# Side-chain replacements in a nanobody against a Desulfatiglans receiver domain

The target was a putative response regulator receiver domain protein from Desulfatiglans.

Target sequence: MGEHPSVKVLIVEKSAEISQTLKSILEKRGFDISMEPGAEKGLQLLKEGGVALAFAGSTEEGIPTLELMRKIVMQSPMTSLILISELGNEELHEKAEGYGILGNIRPQAPTDGLDELIDTFDNIHKTLRTRK

Starting nanobody, numbered sequentially along the chain: QVQLQESGGGLVQPGGSLRLSCAASGSTFKINKEGWYRQAPGKQREQVATILVVGLTFYADSVKGRFTISRDNAKNTVYLQMNSLKPEDTAVYYCNARFKEGWPNPHFSWGQGTQVTVSS

The predicted pose of the binder on its target:
């Protein structure tokens, strides 16, 4: 029983393989994880509040990842956002970075760079839970 | 490296106003997001206001209608206009800037903080 509530993370991604991989790593770091394969339910959960960090990738509806990104930022601007996409760094620079997202991970290697992004999130929010 | 310098804090009475400034120096990197955060004694740091390079602004519910974030690109400075101040606004206020370069590990900087005290 902890004296601090777990930080809530939402994974909006239709691939169970990717979602389960992310969930496993994030739980080890002390996060409370929800997974939604659909964009509409994911956005509804974000609207309810309390989600500090979200991952946004491919969805059952097939909404383009940048469109989902814009919806999340406009609806829940205080939630930190990591994209799960194959977008190249130039396209991310041109189309995503201006929305203030935290970063991007690759669907084919979702753990590459993940620890650094989580560390950046923790530094922004000044938590100690990543020190394990 | 980018250095951020906050100024404009101080002691004010409830209902008063302050304008905080955050001047950035020492970098040619483009900033993609700037924000003001605050931390009261014994509490976690909270995001207060955010301005995106695309022009969107966002505020915590506790400050909406009272605080305004703005940017002067010519001076490389971000402001937080704080009106109708309340005792619960008492905190150290920090600015934060995040840069376009360094994906997937974007660079960022924090200022040193400026104290705002609202006391009757």
């Amino acid at each position: 029983m902890g004296e601090h509530p777990s930080v809530k993370v939402l994974i909006v991604e239709k691939s169970a393989e990717i979602s389960q991989t992310l969930k496993s790593i994030l739980e080890k770091r002390g996060f409370d994880i929800s997974m939604e394969p659909g964009a509409e339910k994911g956005l509804q959960l974000l609207k309810e509040g309390g989600v500090a960090l979200a991952f946004a990738g491919s969805t059952e509806e097939g909404i383009p990842t940048l469109e989902l990104m814009r919806k999340i930022v406009m609806q829940s601007p205080m939630t930190s956002l990591i994209l799960i996409s194959e977008l190249g760094n130039e396209e991310l620079h041109e189309k995503a970075e201006g929305y203030g997202i935290l970063g991007n991970i690759r669907p084919q290697a979702p753990t590459d760079g993940l620890d650094e992004l989580i560390d950046t999130f923790d530094n922004i929010h000044k938590t100690l839970r990543t020190r394990k | 490296q980018v250095q951020l310098q906050e100024s404009g804090g101080g002691l004010v009475q409830p209902g008063g106003s302050l304008r905080l400034s955050c001047a950035a120096s020492g970098s040619t990197f483009k900033i993609n997001k700037e924000g003001w955060y605050r931390q009261a004694p014994g509490k976690q740091r909270e995001q207060v206001a955010t301005i995106l390079v695309v022009g969107l602004t966002f505020y915590a519910d506790s400050v909406k209608g009272r605080f305004t974030i703005s940017r002067d690109n010519a001076k490389n400075t971000v402001y937080l206009q704080m009106n109708s101040l309340k005792p619960e606004d008492t905190a150290v206020y920090y600015c934060n800037a995040r840069f376009k370069e360094g994906w997937p590990n974007p660079h960022f900087s924090w200022g040193q903080g400026t104290q705002v005290t609202v006391s009757s």

All structures and binding outcomes here were predicted by computer, not measured.

## L52→Y and F58→V

Together, L52→Y and F58→V in the binder's CDR2 were expected to hurt. Neither the starting design nor this variant could be placed reliably on the target, so no contacts explained the result. The starting design remained the incumbent.

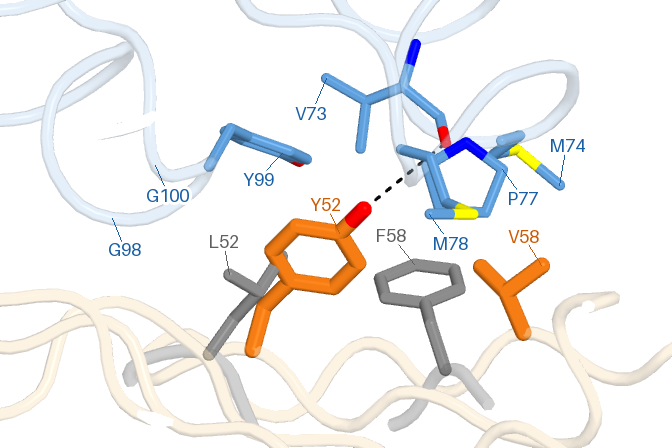
L52→Y and F58→V near target V73, M74, P77 and Y99, with old side chains gray, new ones orange and target residues blue. Dashes in these pictures mark polar contacts in a single prediction; the discussion ignores those that don't recur across predictions.

## K33→V and F108→L

With K33→V in CDR1 and F108→L in CDR3, predicted affinity rose, and both were kept. The nanobody now took a defined position, with V33 against target G100 and L108 against target N123. Glycine leaves its backbone exposed, and a compact valine may sit there more easily than a long, charged lysine, although either replacement could have been responsible.

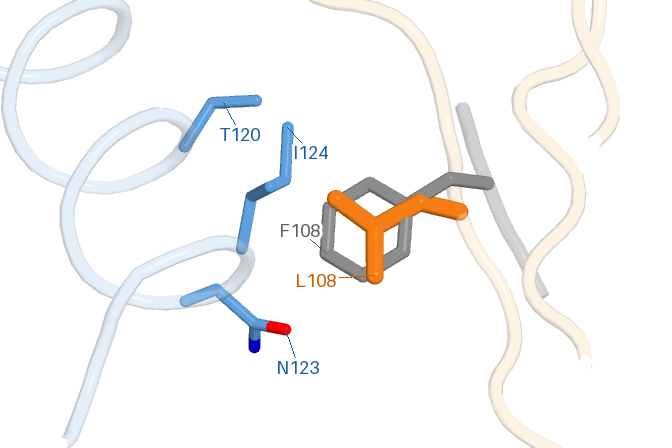
F108→L beside target T120, N123 and I124.

## R98→N and P104→Y

Predicted affinity fell steeply when CDR3 took R98→N and P104→Y. In the incumbent, R98 hydrogen-bonded to the backbone of target G100 and lay against target I124, while P104 only grazed the surface around target L102. The variant had no dependable binding mode. Asparagine may have been too short to span the same gap, or losing proline may have loosened the loop.

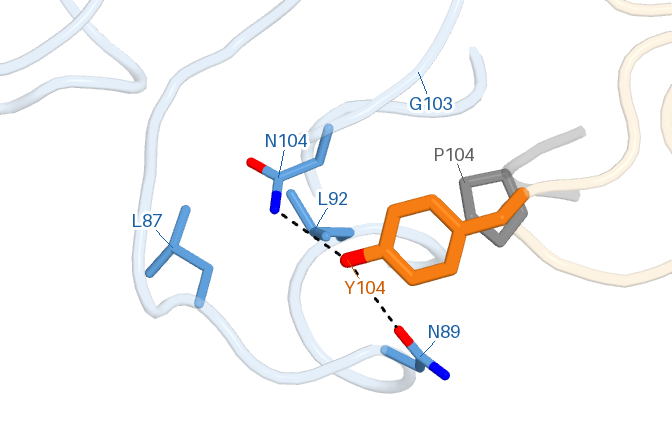
P104→Y near target L87, N89, L92 and N104.

## N32→Y, L56→M and L108→I

The combination of N32→Y, L56→M and L108→I was expected to reduce affinity. Binder N32 had hydrogen-bonded to the backbone of target E97; tyrosine rested on target E97 and G100 without that bond. Binder residue 56 traded target Y99 for M74, and residue 108 added target T120 and I124 to its contact with N123. The added packing perhaps failed to repay the lost hydrogen bond.

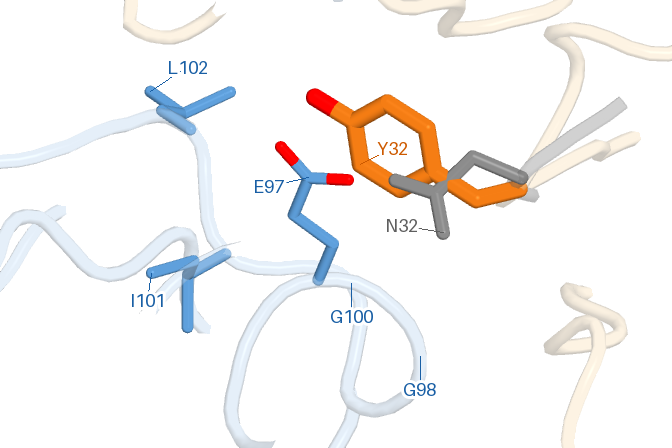
N32→Y beside target E97, G98 and G100.

## K30→R, N32→E, L52→Y and R98→F

The variant carrying K30→R, N32→E, L52→Y and R98→F had higher predicted affinity and became the incumbent, in a shifted pose. Where binder K30 had lacked a stable partner, R30 formed a salt bridge with target E97 and a hydrogen bond to target H93. Binder E32 bonded to the backbone of target G98 and G100 instead of E97, though it sat near the like charge of E97.

Binder Y52 kept leucine's contact with target Y99 and added packing and a backbone hydrogen bond at target P77. Binder F98 gave up arginine's hydrogen bond but covered target G100, I101, L102 and I124, a nonpolar patch that plausibly suited an aromatic ring. Elsewhere, binder K100 gained a bond to the target's I101 backbone, and V33 left target G100. With so much moving, no replacement could be credited alone.

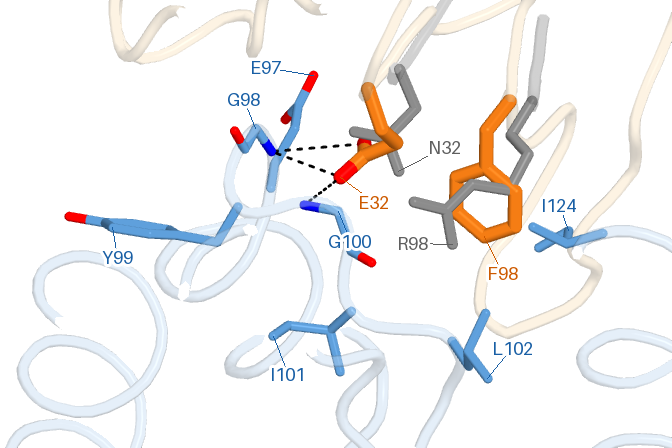
R98→F and N32→E along target E97 to L102 and I124.

## F58→M and W103→Q

F58→M with W103→Q was expected to hurt badly, leaving no convincing complex. Binder F58 had rested on target P77, and W103 had spread over target N89, L92, I101 and G103. Glutamine offers nothing like the broad, flat face of an indole, which may have accounted for much of the loss.

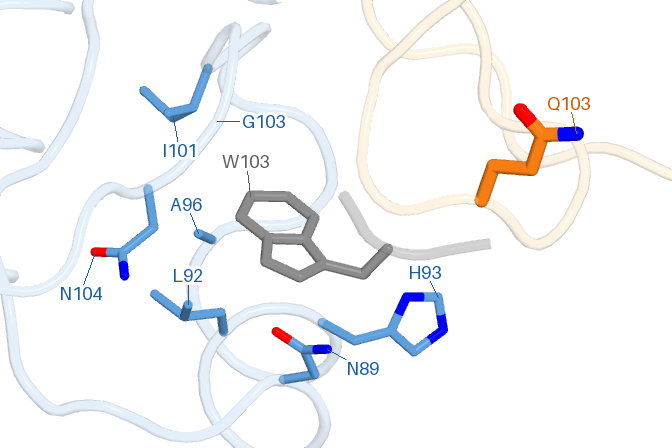
W103→Q, overlaid on the incumbent's pose, near target N89, L92 and I101.

## L56→I and F99→Y

L56→I and F99→Y were expected to enhance affinity and were carried forward. Binder L56 had touched target M74, whereas I56 reached V73 as well, suggesting that branching nearer the backbone fitted this hydrophobic helix surface. The binder's residue 99 made no lasting target contact with either ring, so any contribution from it went unexplained.

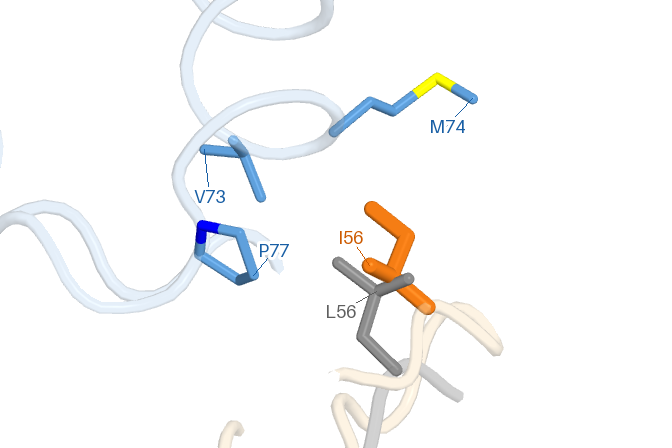
L56→I beside target V73, M74 and P77.

## Y52→M, F98→S, W103→Q and L108→F

Predicted affinity was far lower with Y52→M, F98→S, W103→Q and L108→F, and the nanobody lost its defined placement. The incumbent had held Y52 on target V73, P77 and Y99, F98 on target G100, L102 and I124, and W103 along the target helix around L92. Stripping these rings probably removed too much packing for a larger residue 108, previously on target I124, to make up.

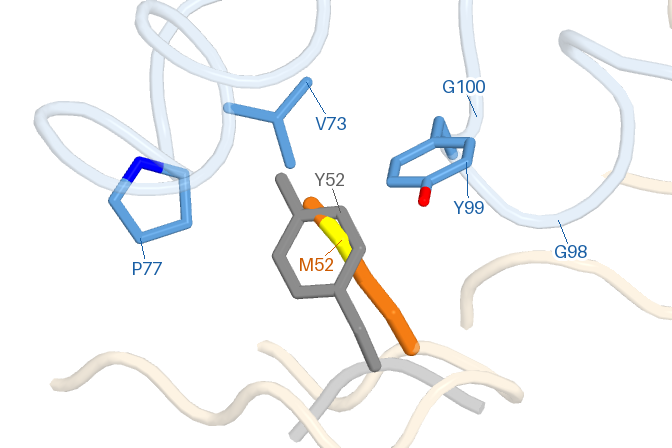
Y52→M near target V73, P77 and Y99.

## T50→N, F98→V and W103→M

T50→N, F98→V and W103→M together were expected to reduce affinity greatly. Binder T50 had no regular partner, while F98 lay over the target's L102 and I124 and W103 over its L92, H93 and A96. No reliable pose survived. Since valine and methionine are both nonpolar, hydrophobicity without size and shape may have been insufficient, although N50 could also have contributed.

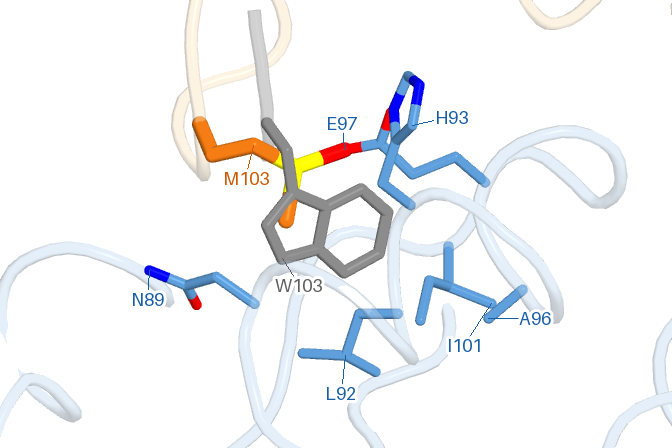
W103→M near target N89, L92, H93 and A96.

## F58→V, K100→R and H107→G

Predicted affinity rose with F58→V, K100→R and H107→G, giving a new incumbent. The smaller V58 stayed on target P77 and exchanged target M78 for M74. Binder Q47 and T50 also reached P77, perhaps because removing the ring allowed a closer approach. Binder R100 preserved lysine's bond to the target's I101 backbone, and residue 107 stayed out of steady contact.

Binder W103 gained a hydrogen bond to target N89, while F98 lost target I124. The incumbent now held both L52→Y and F58→V, the pair expected to hurt at the outset, so their value apparently depended on the surrounding sequence.

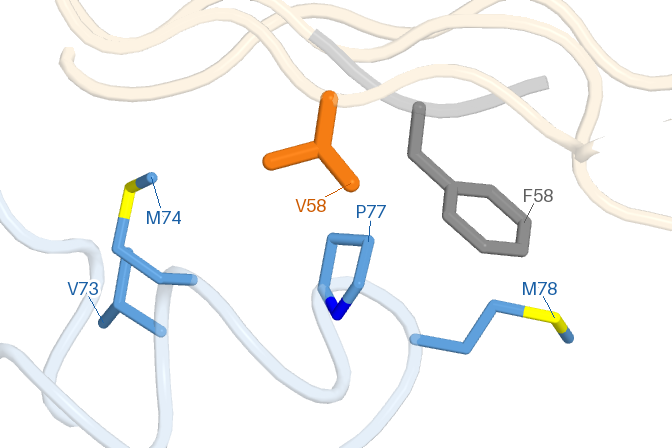
F58→V beside target M74, P77 and M78.

## E34→M and T57→I

E34→M in CDR1 and T57→I in CDR2 were expected to help, and both were retained. Neither position engaged the target consistently before or after, so the contacts offered no explanation. An indirect effect, through loop support or reduced negative charge, was possible.

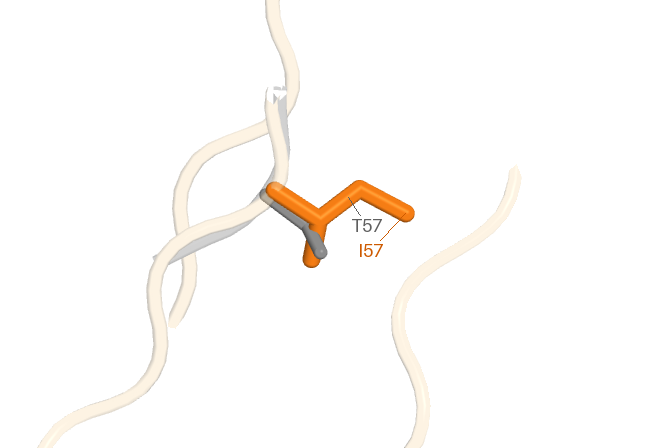
T57→I, with no target residue close enough to be drawn.

## R30→G and P106→E

After R30→G and P106→E, predicted affinity fell sharply. Glycine abolished the salt bridge to target E97. Binder P106 had nestled against target L102 and I124, which glutamate merely brushed, and W103 lost its bond to target N89. Both the missing charge pair and a carboxylate beside nonpolar side chains were plausible costs.

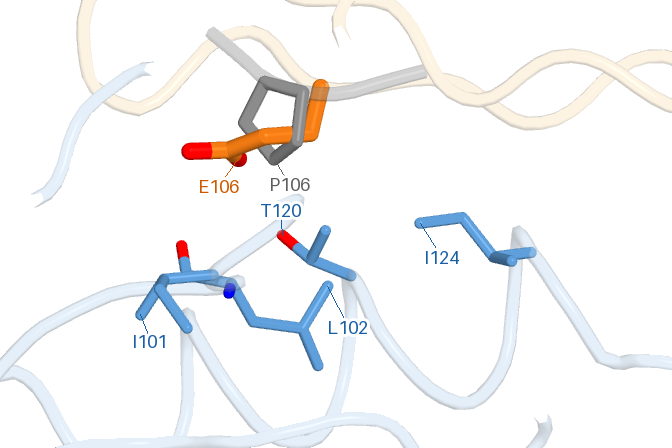
P106→E near target I101, L102, T120 and I124.

## V58→L, R100→G and W103→Y

The variant with V58→L, R100→G and W103→Y had much lower predicted affinity and no trustworthy pose. The incumbent had set V58 on target M74 and P77, bonded R100 to target I101, and used W103 to bond to target N89 while covering L92, H93 and E97. Tyrosine may not have matched the indole's reach, and glycine may have made CDR3 too flexible.

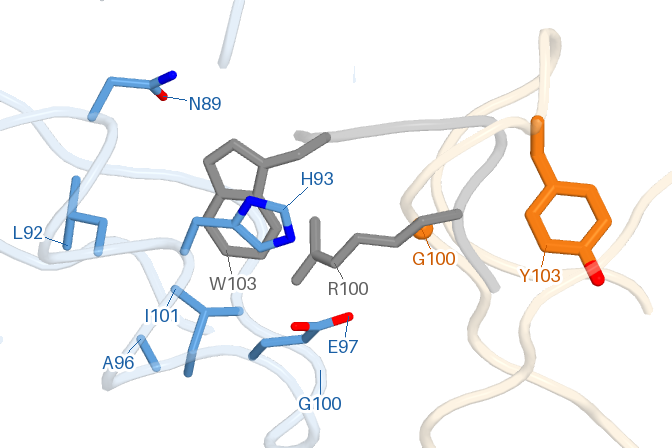
W103→Y and R100→G, overlaid on the incumbent's pose, near target N89, H93 and I101.

## Y52→S and V54→I

Y52→S paired with V54→I was expected to reduce affinity. Binder Y52 had fitted against target V73, P77 and Y99, but serine only skimmed target G98. Binder I54 kept valine's contacts with target G98 and Y99, while V53 slipped off target G98 and I56 off target V73. The missing ring seemed the likelier cause.

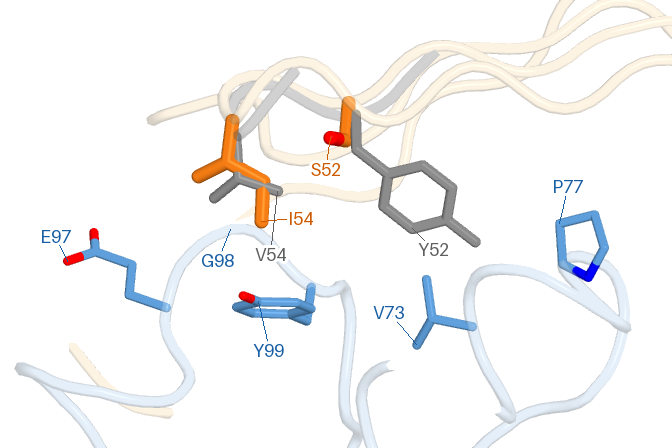
V54→I and Y52→S near target V73, P77, G98 and Y99.

## W103→S and P106→E

W103→S and P106→E were expected to hurt severely, and the variant could not be positioned with confidence. Small or charged side chains presumably could not reproduce the packing of W103 on target L92 and H93, or of P106 on target L102 and I124.

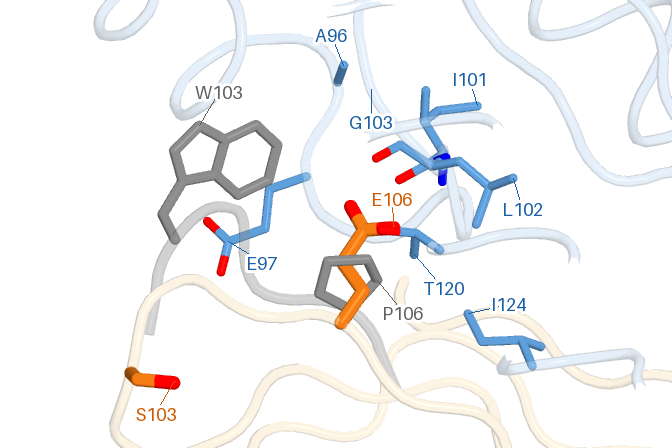
W103→S and P106→E, overlaid on the incumbent's pose, near target E97, L102 and I124.

## The final design and what the target favored

The best design was the incumbent established by E34→M and T57→I, with far higher predicted affinity than the start and a confidently modelled interface. It also carried K30→R, N32→E, K33→V, L52→Y, L56→I, F58→V, R98→F, F99→Y, K100→R, H107→G and F108→L.

Final sequence: QVQLQESGGGLVQPGGSLRLSCAASGSTFRIEVMGWYRQAPGKQREQVATIYVVGIIVYADSVKGRFTISRDNAKNTVYLQMNSLKPEDTAVYYCNAFYREGWPNPGLSWGQGTQVTVSS

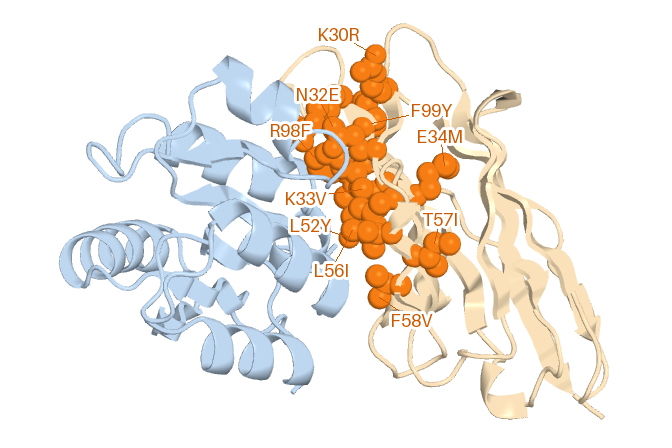
The final complex, with the target pale blue, the binder pale orange and side chains differing from the start as orange spheres.

The predictions favored a binder that gripped the target loop from E97 to L102 and packed against the flanking helices. The polar part of that grip came from R30, paired with target E97, and from E32 and R100, bonded to the loop's backbone. Aromatic residues supplied broad packing: Y52 against target P77 and Y99, F98 over target G100 and L102, and W103 on target L92 and H93. Compact nonpolar residues suited the edges, with I56 and V58 at target M74, and P106 and L108 at target I124.

The predictions disfavored shrinking those aromatics, removing the R30 charge or putting a carboxylate at binder position 106. Every variant lacking W103 fell steeply in predicted affinity, although, like all these preferences, that lesson came from replacements made in combination.